# Shaping a nanobody against RuvC

RuvC is a bacterial endonuclease that cuts Holliday junctions during DNA recombination. The site examined here consists mostly of helices and loops toward its C-terminus.

Target sequence: MSKQEIIVGIDPGSKTTGYAFLSVEHKKVKPLAYGVIKNSPRMTLAKRITLLYQELNKLIVEFQPTIASIEKIFYAKNVRSLVSLGEARGVLLLALEQAQIPIYEYSAREVKKAVVGNGNASKQQVQYMVKSIMRIKDEELQFDIADAIAIALCHVNKLQYV

Starting nanobody: EVQLAESGGGLVEPGGSLRLSCAASGRTDGIILMGWGRQAPGKQRELVATITDDDRTFYVDSVKGRFTISRDNAKNTVYLQMNSLKPEDTAVYYCNALTRTSSGQLEFSWGQGTQVTVSS

Computed backbone of the complex, before any changes:
């Protein structure tokens, strides 16, 4: 009896958070769902974090992920972006922890190396490789979604097998 | 384990052409895509072109319209036709392959490289 994992990959962002749910059985990785959660710059902080929390919880209930994979914060960005990203990440982590979903974190370099074979790959190369690996025919796959799928695939490479 | 063997490098004048070949051997049954990267002296390796098992291609902007990647499905071989070569194309060119294992893991393999020199 094969064990199925459902990995949610999350690309946190100050304006747009990408997400992807991948089904993993020993020989196959398939996309179940993917999309974005958008914030408006006109939203207050309280409204932004409430939206993120509520939307992620709806997705958790619907898709029942067993593992979460999320990108690490990169400190080199300016302080304002870092604070905004930290606020979004904190809410996403809260929702995942309350659902008792194990959380794994990966750097942008780790993710790119896992999916493209090059830690310095462009966003276009990541998108191309994600579409190729997952056999996605969506010609207009958003970069935030491609990044979320790549974050989930990075964790697939860390799973132990026989 | 996939082994990759590049050939076809050499010295060429600006504006000239070269054709690189890369043959994959060993455990080739899981190859999803193959491609080429290059590394010029003192620079980081950059991806140049890829081709999937369903013949979808990707090129970096610096080579679009000049380079063409193709494959021979029967031989697990990819080719890089390089036209209108410029001195800045001088680099060691590396073949790569991405395979999916039976457990679903992704593995990259890189070849030993072949030198391309475009002398002005």
């Amino acid at each position: 009896m094969s064990k199925q994992e459902i990995i949610v990959g999350i690309d946190p962002g100050s304006k747009t958070t990408g997400y992807a749910f991948l089904s993993v059985e020993h020989k196959k990785v398939k996309p179940l769902a993917y999309g974005v959660i958008k914030n408006s710059p006109r939203m207050t902080l309280a409204k932004r974090i409430t939206l993120l929390y509520q939307e992620l919880n709806k997705l958790i209930v619907e898709f029942q992920p067993t593992i979460a994979s999320i990108e690490k914060i990169f400190y080199a960005k300016n302080v304002r972006s870092l604070v905004s990203l930290g606020e979004a990440r904190g809410v996403l982590l809260l929702a995942l922890e309350q659902a008792q979903i194990p959380i794994y974190e990966y750097s942008a370099r780790e993710v790119k190396k896992a999916v493209v074979g090059n830690g310095n790959a462009s966003k276009q190369q990541v998108q191309y490789m994600v579409k190729s690996i997952m056999r996605i025919k969506d010609e207009e796959l958003q970069f935030d979604i491609a990044d979320a799928i790549a974050i989930a695939l990075c964790h697939v490479n860390k799973l132990q097998y026989v | 384990e996939v082994q990759l063997a590049e050939s076809g490098g050499g010295l060429v004048e600006p504006g000239g052409s070269l054709r690189l070949s890369c043959a994959a051997s060993g455990r080739t049954d899981g190859i999803i895509l193959m491609g080429w990267g290059r590394q010029a002296p003192g620079k980081q390796r950059e991806l140049v072109a890829t081709i999937t098992d369903d013949d979808r291609t990707f090129y970096v902007d610096s080579v679009k319209g000049r380079f063409t990647i193709s494959r021979d499905n029967a031989k697990n071989t990819v080719y890089l036709q390089m036209n209108s070569l410029k001195p800045e194309d001088t680099a060691v060119y590396y073949c790569n392959a991405l395979t999916r294992t039976s457990s679903g893991q992704l593995e990259f393999s890189w070849g030993q490289g072949t030198q391309v020199t475009v002398s002005s």

Nothing was tested at the bench; all structures and changes in binding are a model's predictions. Numbering runs sequentially along each chain, without an antibody scheme. Binder residues discussed here fall between 32 and 108, and target residues lie outside that range.

At the start, the binder's CDR2 lay against target Y128, while CDR3 stretched from V115 past I133 to Y161. Each step applied one or more swaps to the running best and was compared with it.

## CDR3 and the target's C-terminal stretch

Step 1 combined S103Y and L106F in CDR3. S103 had only grazed target K27 and Y161, while L106 rested on I133 and made a backbone hydrogen bond with N157. Predicted binding was improved, and the pair entered the running best. Y103 packed on Y161, F106 added L153 to the leucine's contacts, and binder Q105 gained hydrogen bonds to the V156 and L159 backbone. The larger rings probably covered more surface, though this step could not separate their contributions.

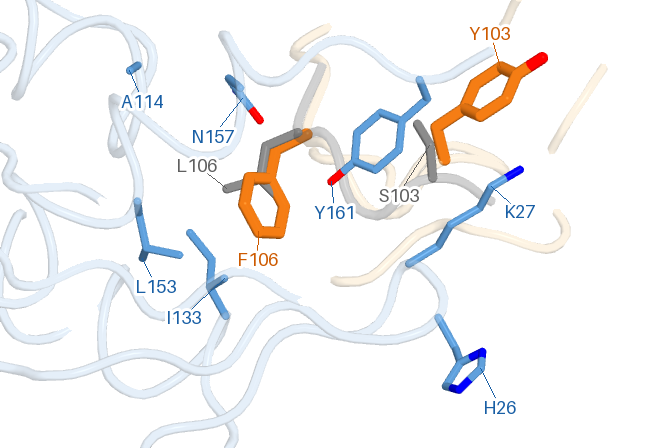
S103Y and L106F near target K27, I133, L153 and Y161, with old side chains gray, new ones orange and target residues blue. The close-ups each come from a single predicted structure, whose polar contacts are dashed; a bond that most other predictions lack is treated as absent in the text.

Step 2 paired F58W in CDR2 with Q105M. F58 had lain against target Q124, Q125 and Y128, and Q105 had bonded to the backbone of V156, N157 and L159. Predicted affinity fell sharply. The complex could not be placed reliably, so any explanation is tentative: tryptophan may have been too bulky, and methionine lacks glutamine's hydrogen-bonding amide.

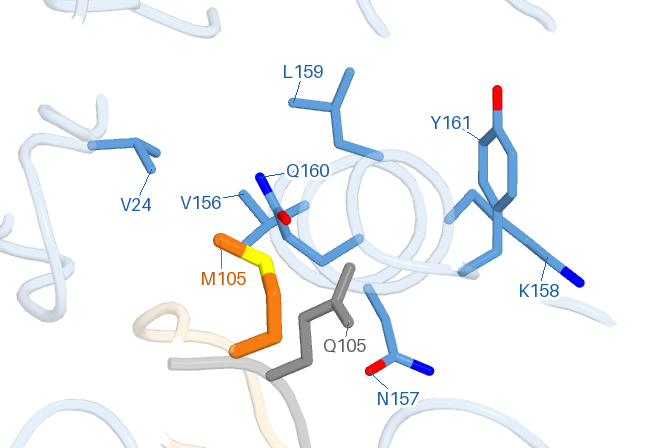
Q105M beside target V156, N157 and L159.

Step 3 tried R100F and Q105S. R100 had hydrogen-bonded to the target's I133 backbone, close to the similarly charged R135, and Q105 held its backbone bonds. Predicted binding was reduced. F100 packed on I133, but S105 scarcely reached N157 and Q160, and binder Y103 left Y161. Lost hydrogen bonds at either position could have been responsible.

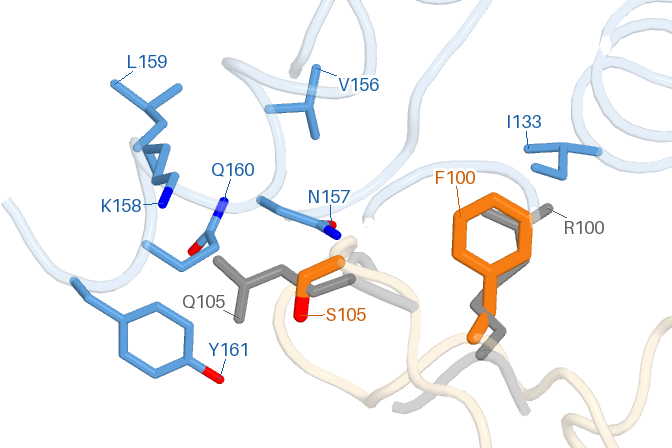
R100F and Q105S with target I133, V156, N157 and Q160.

Step 4 made the reversion Y103S, removing the ring that sat on target Y161. Predicted affinity fell. Serine hardly met Y161, and the pose shifted: binder R100 traded the I133 backbone for that of K27, and Q105 lost its bond to V156. The tyrosine therefore seemed to help hold the loop in place.

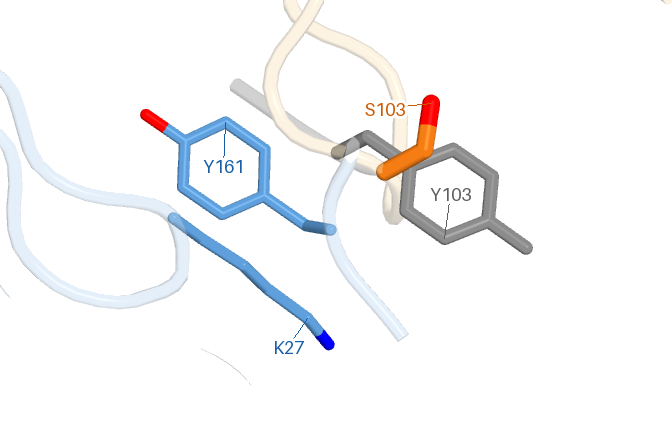
Y103S next to target K27 and Y161.

## The central helix and the CDR3 backbone contacts

Step 5 introduced T52N in CDR2, where threonine had leaned on target Y128. Predicted binding was greatly improved, making this the running best. N52 made a backbone hydrogen bond with Y128 and both bonded to and packed on S132, which binder I32 now touched too. The amide's extra reach probably suited the polar groups along this helix.

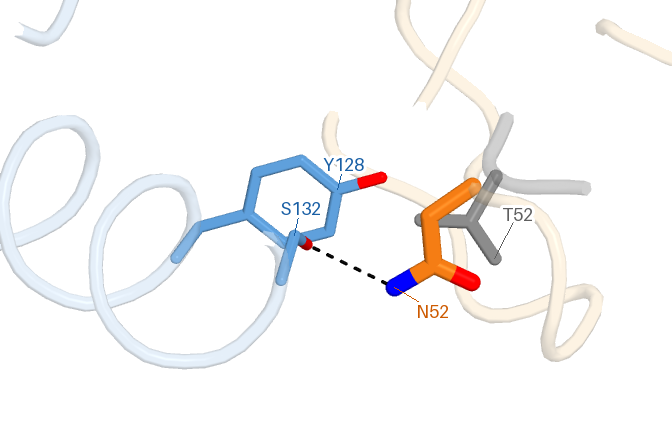
T52N facing target Y128 and S132.

Step 6 tested Q105W. The glutamine had been bonding to the target backbone at V156 and L159 and packing on V156 and N157. Predicted affinity dropped steeply. Tryptophan touched V24, K27, V156 and Q160, but the glutamine's bonds vanished, as did binder F106's bond to N157. Added packing apparently could not replace those polar links.

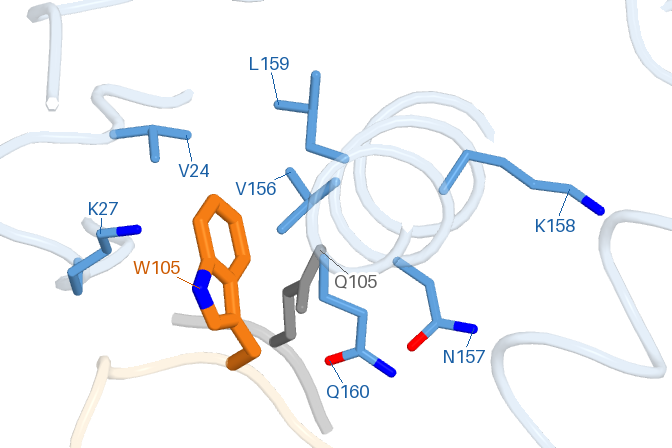
Q105W among target V24, K27, V156 and Q160.

Step 7 joined T57W to Q105M. Binder T57 had only skimmed target Y128, whereas Q105 was bonded to V156 and L159. Predicted binding was reduced. W57 remained peripheral, and M105 lay on V156 and Q160 without hydrogen bonds. The missing amide was the likelier cause, although it was not isolated.

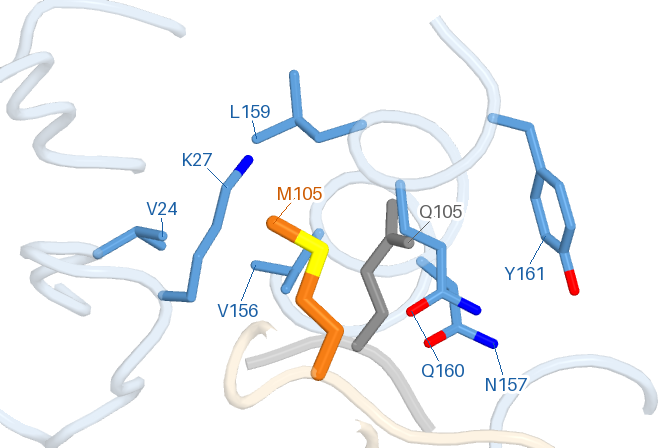
Q105M alongside target V156, L159 and Q160.

Step 8 brought together N52M and R100I. N52 had engaged target Y128 and S132, and R100 the I133 backbone. A large fall in predicted affinity followed, with no trustworthy pose to inspect. Both swaps replaced hydrogen-bonding side chains with nonpolar ones, plausibly weakening separate anchors at once.

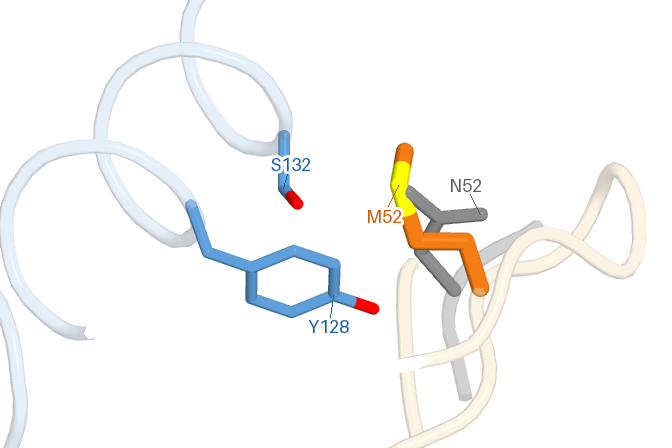
N52M near target Y128 and S132.

## Around target M129, I133 and Y128

Step 9 made L33M in CDR1, where leucine had packed on target M129. Predicted binding was strongly reduced. Methionine still met M129, but binder I32 left S132, L47 moved from V116 to Q125, and D54 lost its salt bridge with K137. The longer chain may have nudged neighboring loops, though its own contact did not explain so large a loss.

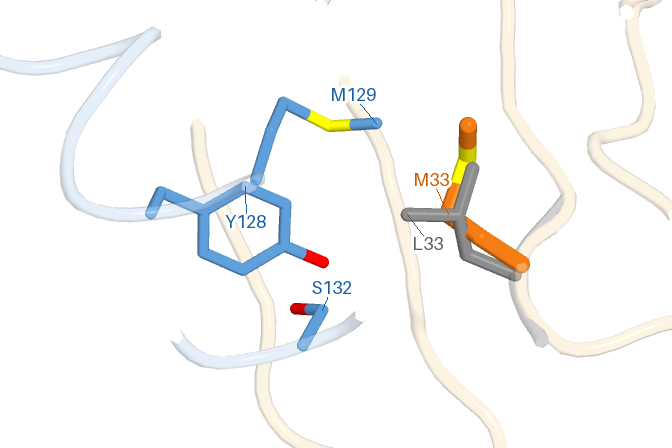
L33M against target M129, with Y128 and S132 nearby.

Step 10 applied R100I alone, replacing the arginine bonded to the target's I133 backbone. Predicted affinity fell. Isoleucine merely brushed K27, while binder F106 lost I133 and I32 lost S132. A short, branched side chain probably could not span the gap to I133.

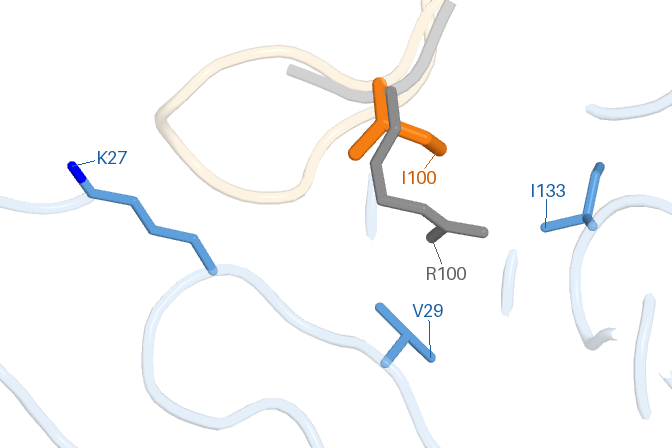
R100I with target K27, V29 and I133.

Step 11 combined F58L and F106Y. F58 had covered target Q124, Q125 and Y128; F106 had packed on V115, I133, L153 and N157. Predicted binding was reduced. L58 no longer reached Q124, Y106 lost V115, and binder Q105 lost its V156 bond. Either less coverage at 58 or a hydroxyl in the largely nonpolar setting of 106 might have been the cost.

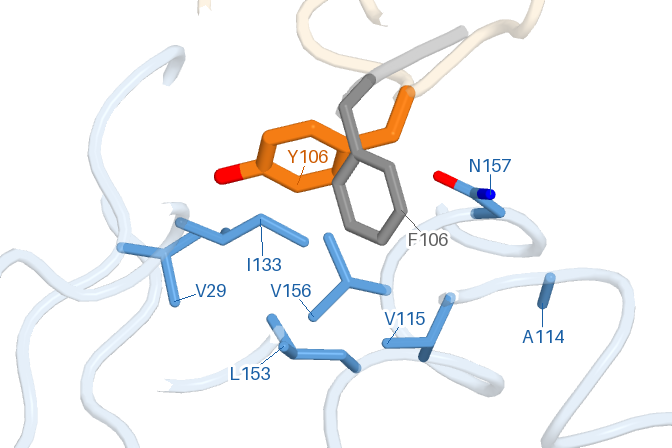
F106Y among target V115, I133, L153 and N157.

Step 12 paired T57P with Y103S. T57 had made only glancing contact with target Y128, while Y103 rested on H26 and Y161. Predicted affinity went down. Proline stayed marginal, serine just grazed K27 and Y161, and binder R100 and Q105 lost their bonds to I133 and V156. This echoed step 4, pointing to the missing ring without clearing the proline.

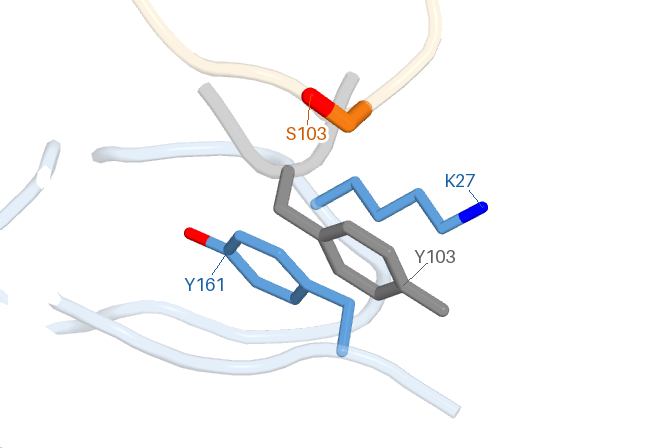
Y103S near target K27 and Y161, with the old binder laid onto the new pose.

Step 13 tried R56S and F58Y in CDR2. R56 had a backbone bond with target Y128 and a salt bridge with E139, but sat near positively charged K131; F58 lay on Q124, Q125 and Y128. Predicted binding was reduced. S56 kept only the backbone bond, Y58 retained the ring's partners, and binder N52 stopped packing on S132. Losing the salt bridge may have outweighed any relief from repulsion, though the new hydroxyl could also have contributed.

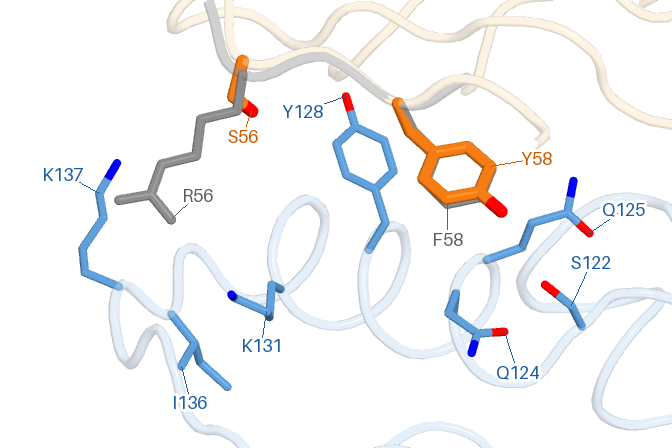
R56S and F58Y by target Q124, Q125, Y128 and K131.

## The V115–G117 edge and the flanking loops

Step 14 made L33V and F108Q. L33 had touched target M129, and F108, in CDR3, had covered V115, V116, G117 and M129. Predicted affinity rose, and both swaps joined the running best. V33 kept M129, while Q108 hydrogen-bonded to the V115 and V116 backbone and packed on G117. Binder L47 gained a backbone bond with Q125, N52 packed on Y128, and L98 reached M129. Smaller side chains may have allowed closer seating, with the amide satisfying exposed backbone, but neither swap was tested alone.

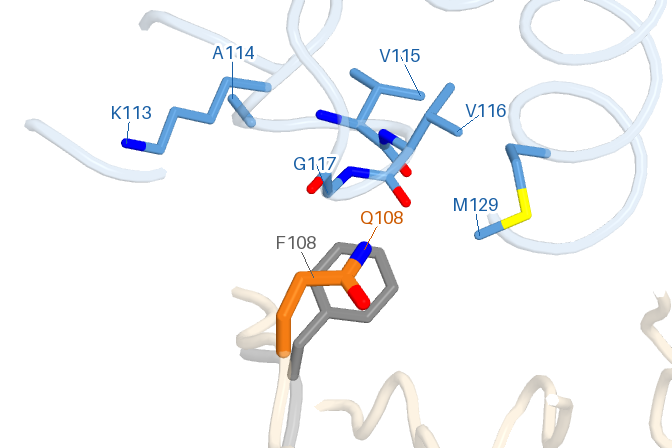
F108Q beside target V115, V116, G117 and M129.

Step 15 tested I51L at a CDR2 position that scarcely contacted target Y128. Predicted binding was essentially unchanged, and the running best kept isoleucine. Leucine was equally remote, so this conservative swap probably had little to alter.

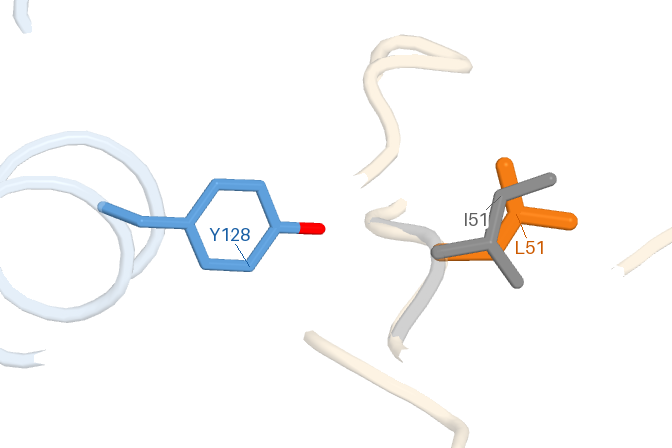
I51L near target Y128.

Step 16 combined R100W and F106L. R100 had bonded to the target's I133 backbone, and F106 had packed on V115, I133, L153 and N157. Predicted affinity held about level, and neither swap was kept. W100 packed on V29 and I133, while L106 retained I133, L153 and the N157 backbone bond. Tryptophan's broad surface may have offset the lost contacts, suggesting that position 100 did not strictly require arginine.

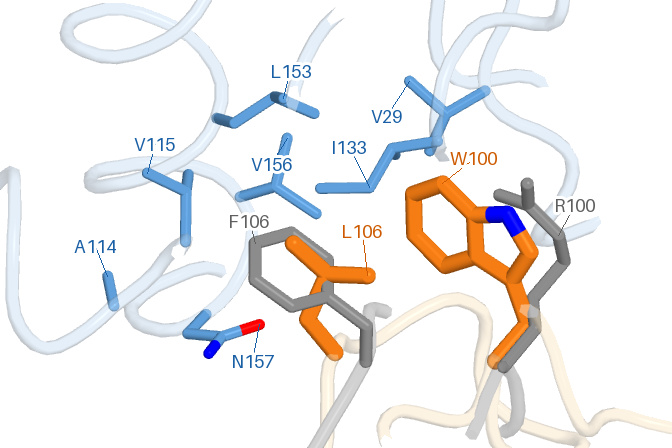
R100W and F106L with target V29, V115, I133 and L153.

Step 17 introduced G104E and Q105W. G104 had shared a backbone-to-backbone hydrogen bond with target K27; Q105 had bonded to V156 and L159 and packed on V156, N157 and Y161. Predicted binding was reduced. E104 bonded to Y161, and W105 spread over V29, I133, L153, V156 and Q160, making a backbone bond with Q160. However, the old hydrogen bonds disappeared and binder Y103 lost K27 and Y161. As in step 6, the new packing seemed a poor trade.

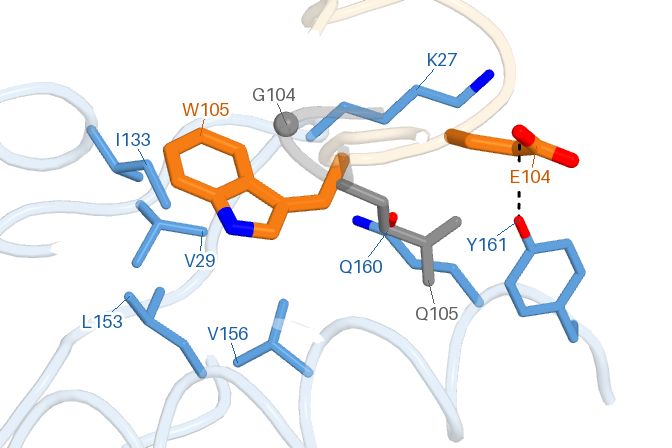
G104E and Q105W among target K27, V29, I133, V156 and Y161.

## What the RuvC surface favors

The best design came from step 14 and carried L33V, T52N, S103Y, L106F and F108Q. Its predicted binding was greatly improved over the start, and its interface was modelled with confidence.

Final nanobody: EVQLAESGGGLVEPGGSLRLSCAASGRTDGIIVMGWGRQAPGKQRELVATINDDDRTFYVDSVKGRFTISRDNAKNTVYLQMNSLKPEDTAVYYCNALTRTSYGQFEQSWGQGTQVTVSS

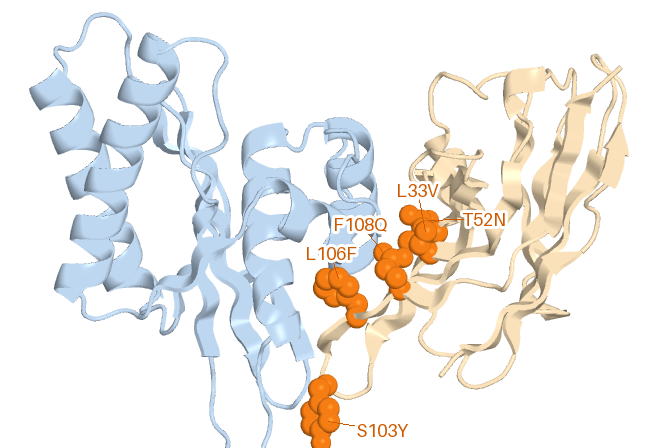
The whole final complex, with the target pale blue, the binder pale orange and side chains that differ from the start as orange spheres.

The predictions favor amides where the target offers polar partners: binder N52 at Y128 and S132, and Q105 at the V156 and L159 backbone. Q108 at V115 and V116 fits that pattern, although it arrived together with a compact valine at 33 against M129.

They also favor Y103 against target Y161, phenylalanine at 58 over Q124, Q125 and Y128, and a hydrophobic side chain at 106 against I133 and L153. Position 100 appears to need enough reach to meet I133. Binder D53, D54 and R56 complement target R135, K137 and E139, though the aspartates were never varied.

The clearest things to avoid, each predicted to weaken binding on its own, are methionine at 33, isoleucine at 100, serine at 103 and tryptophan at 105. Every design that replaced Q105 lost predicted affinity, so extra bulk should not come at the expense of its hydrogen bonds to the target backbone.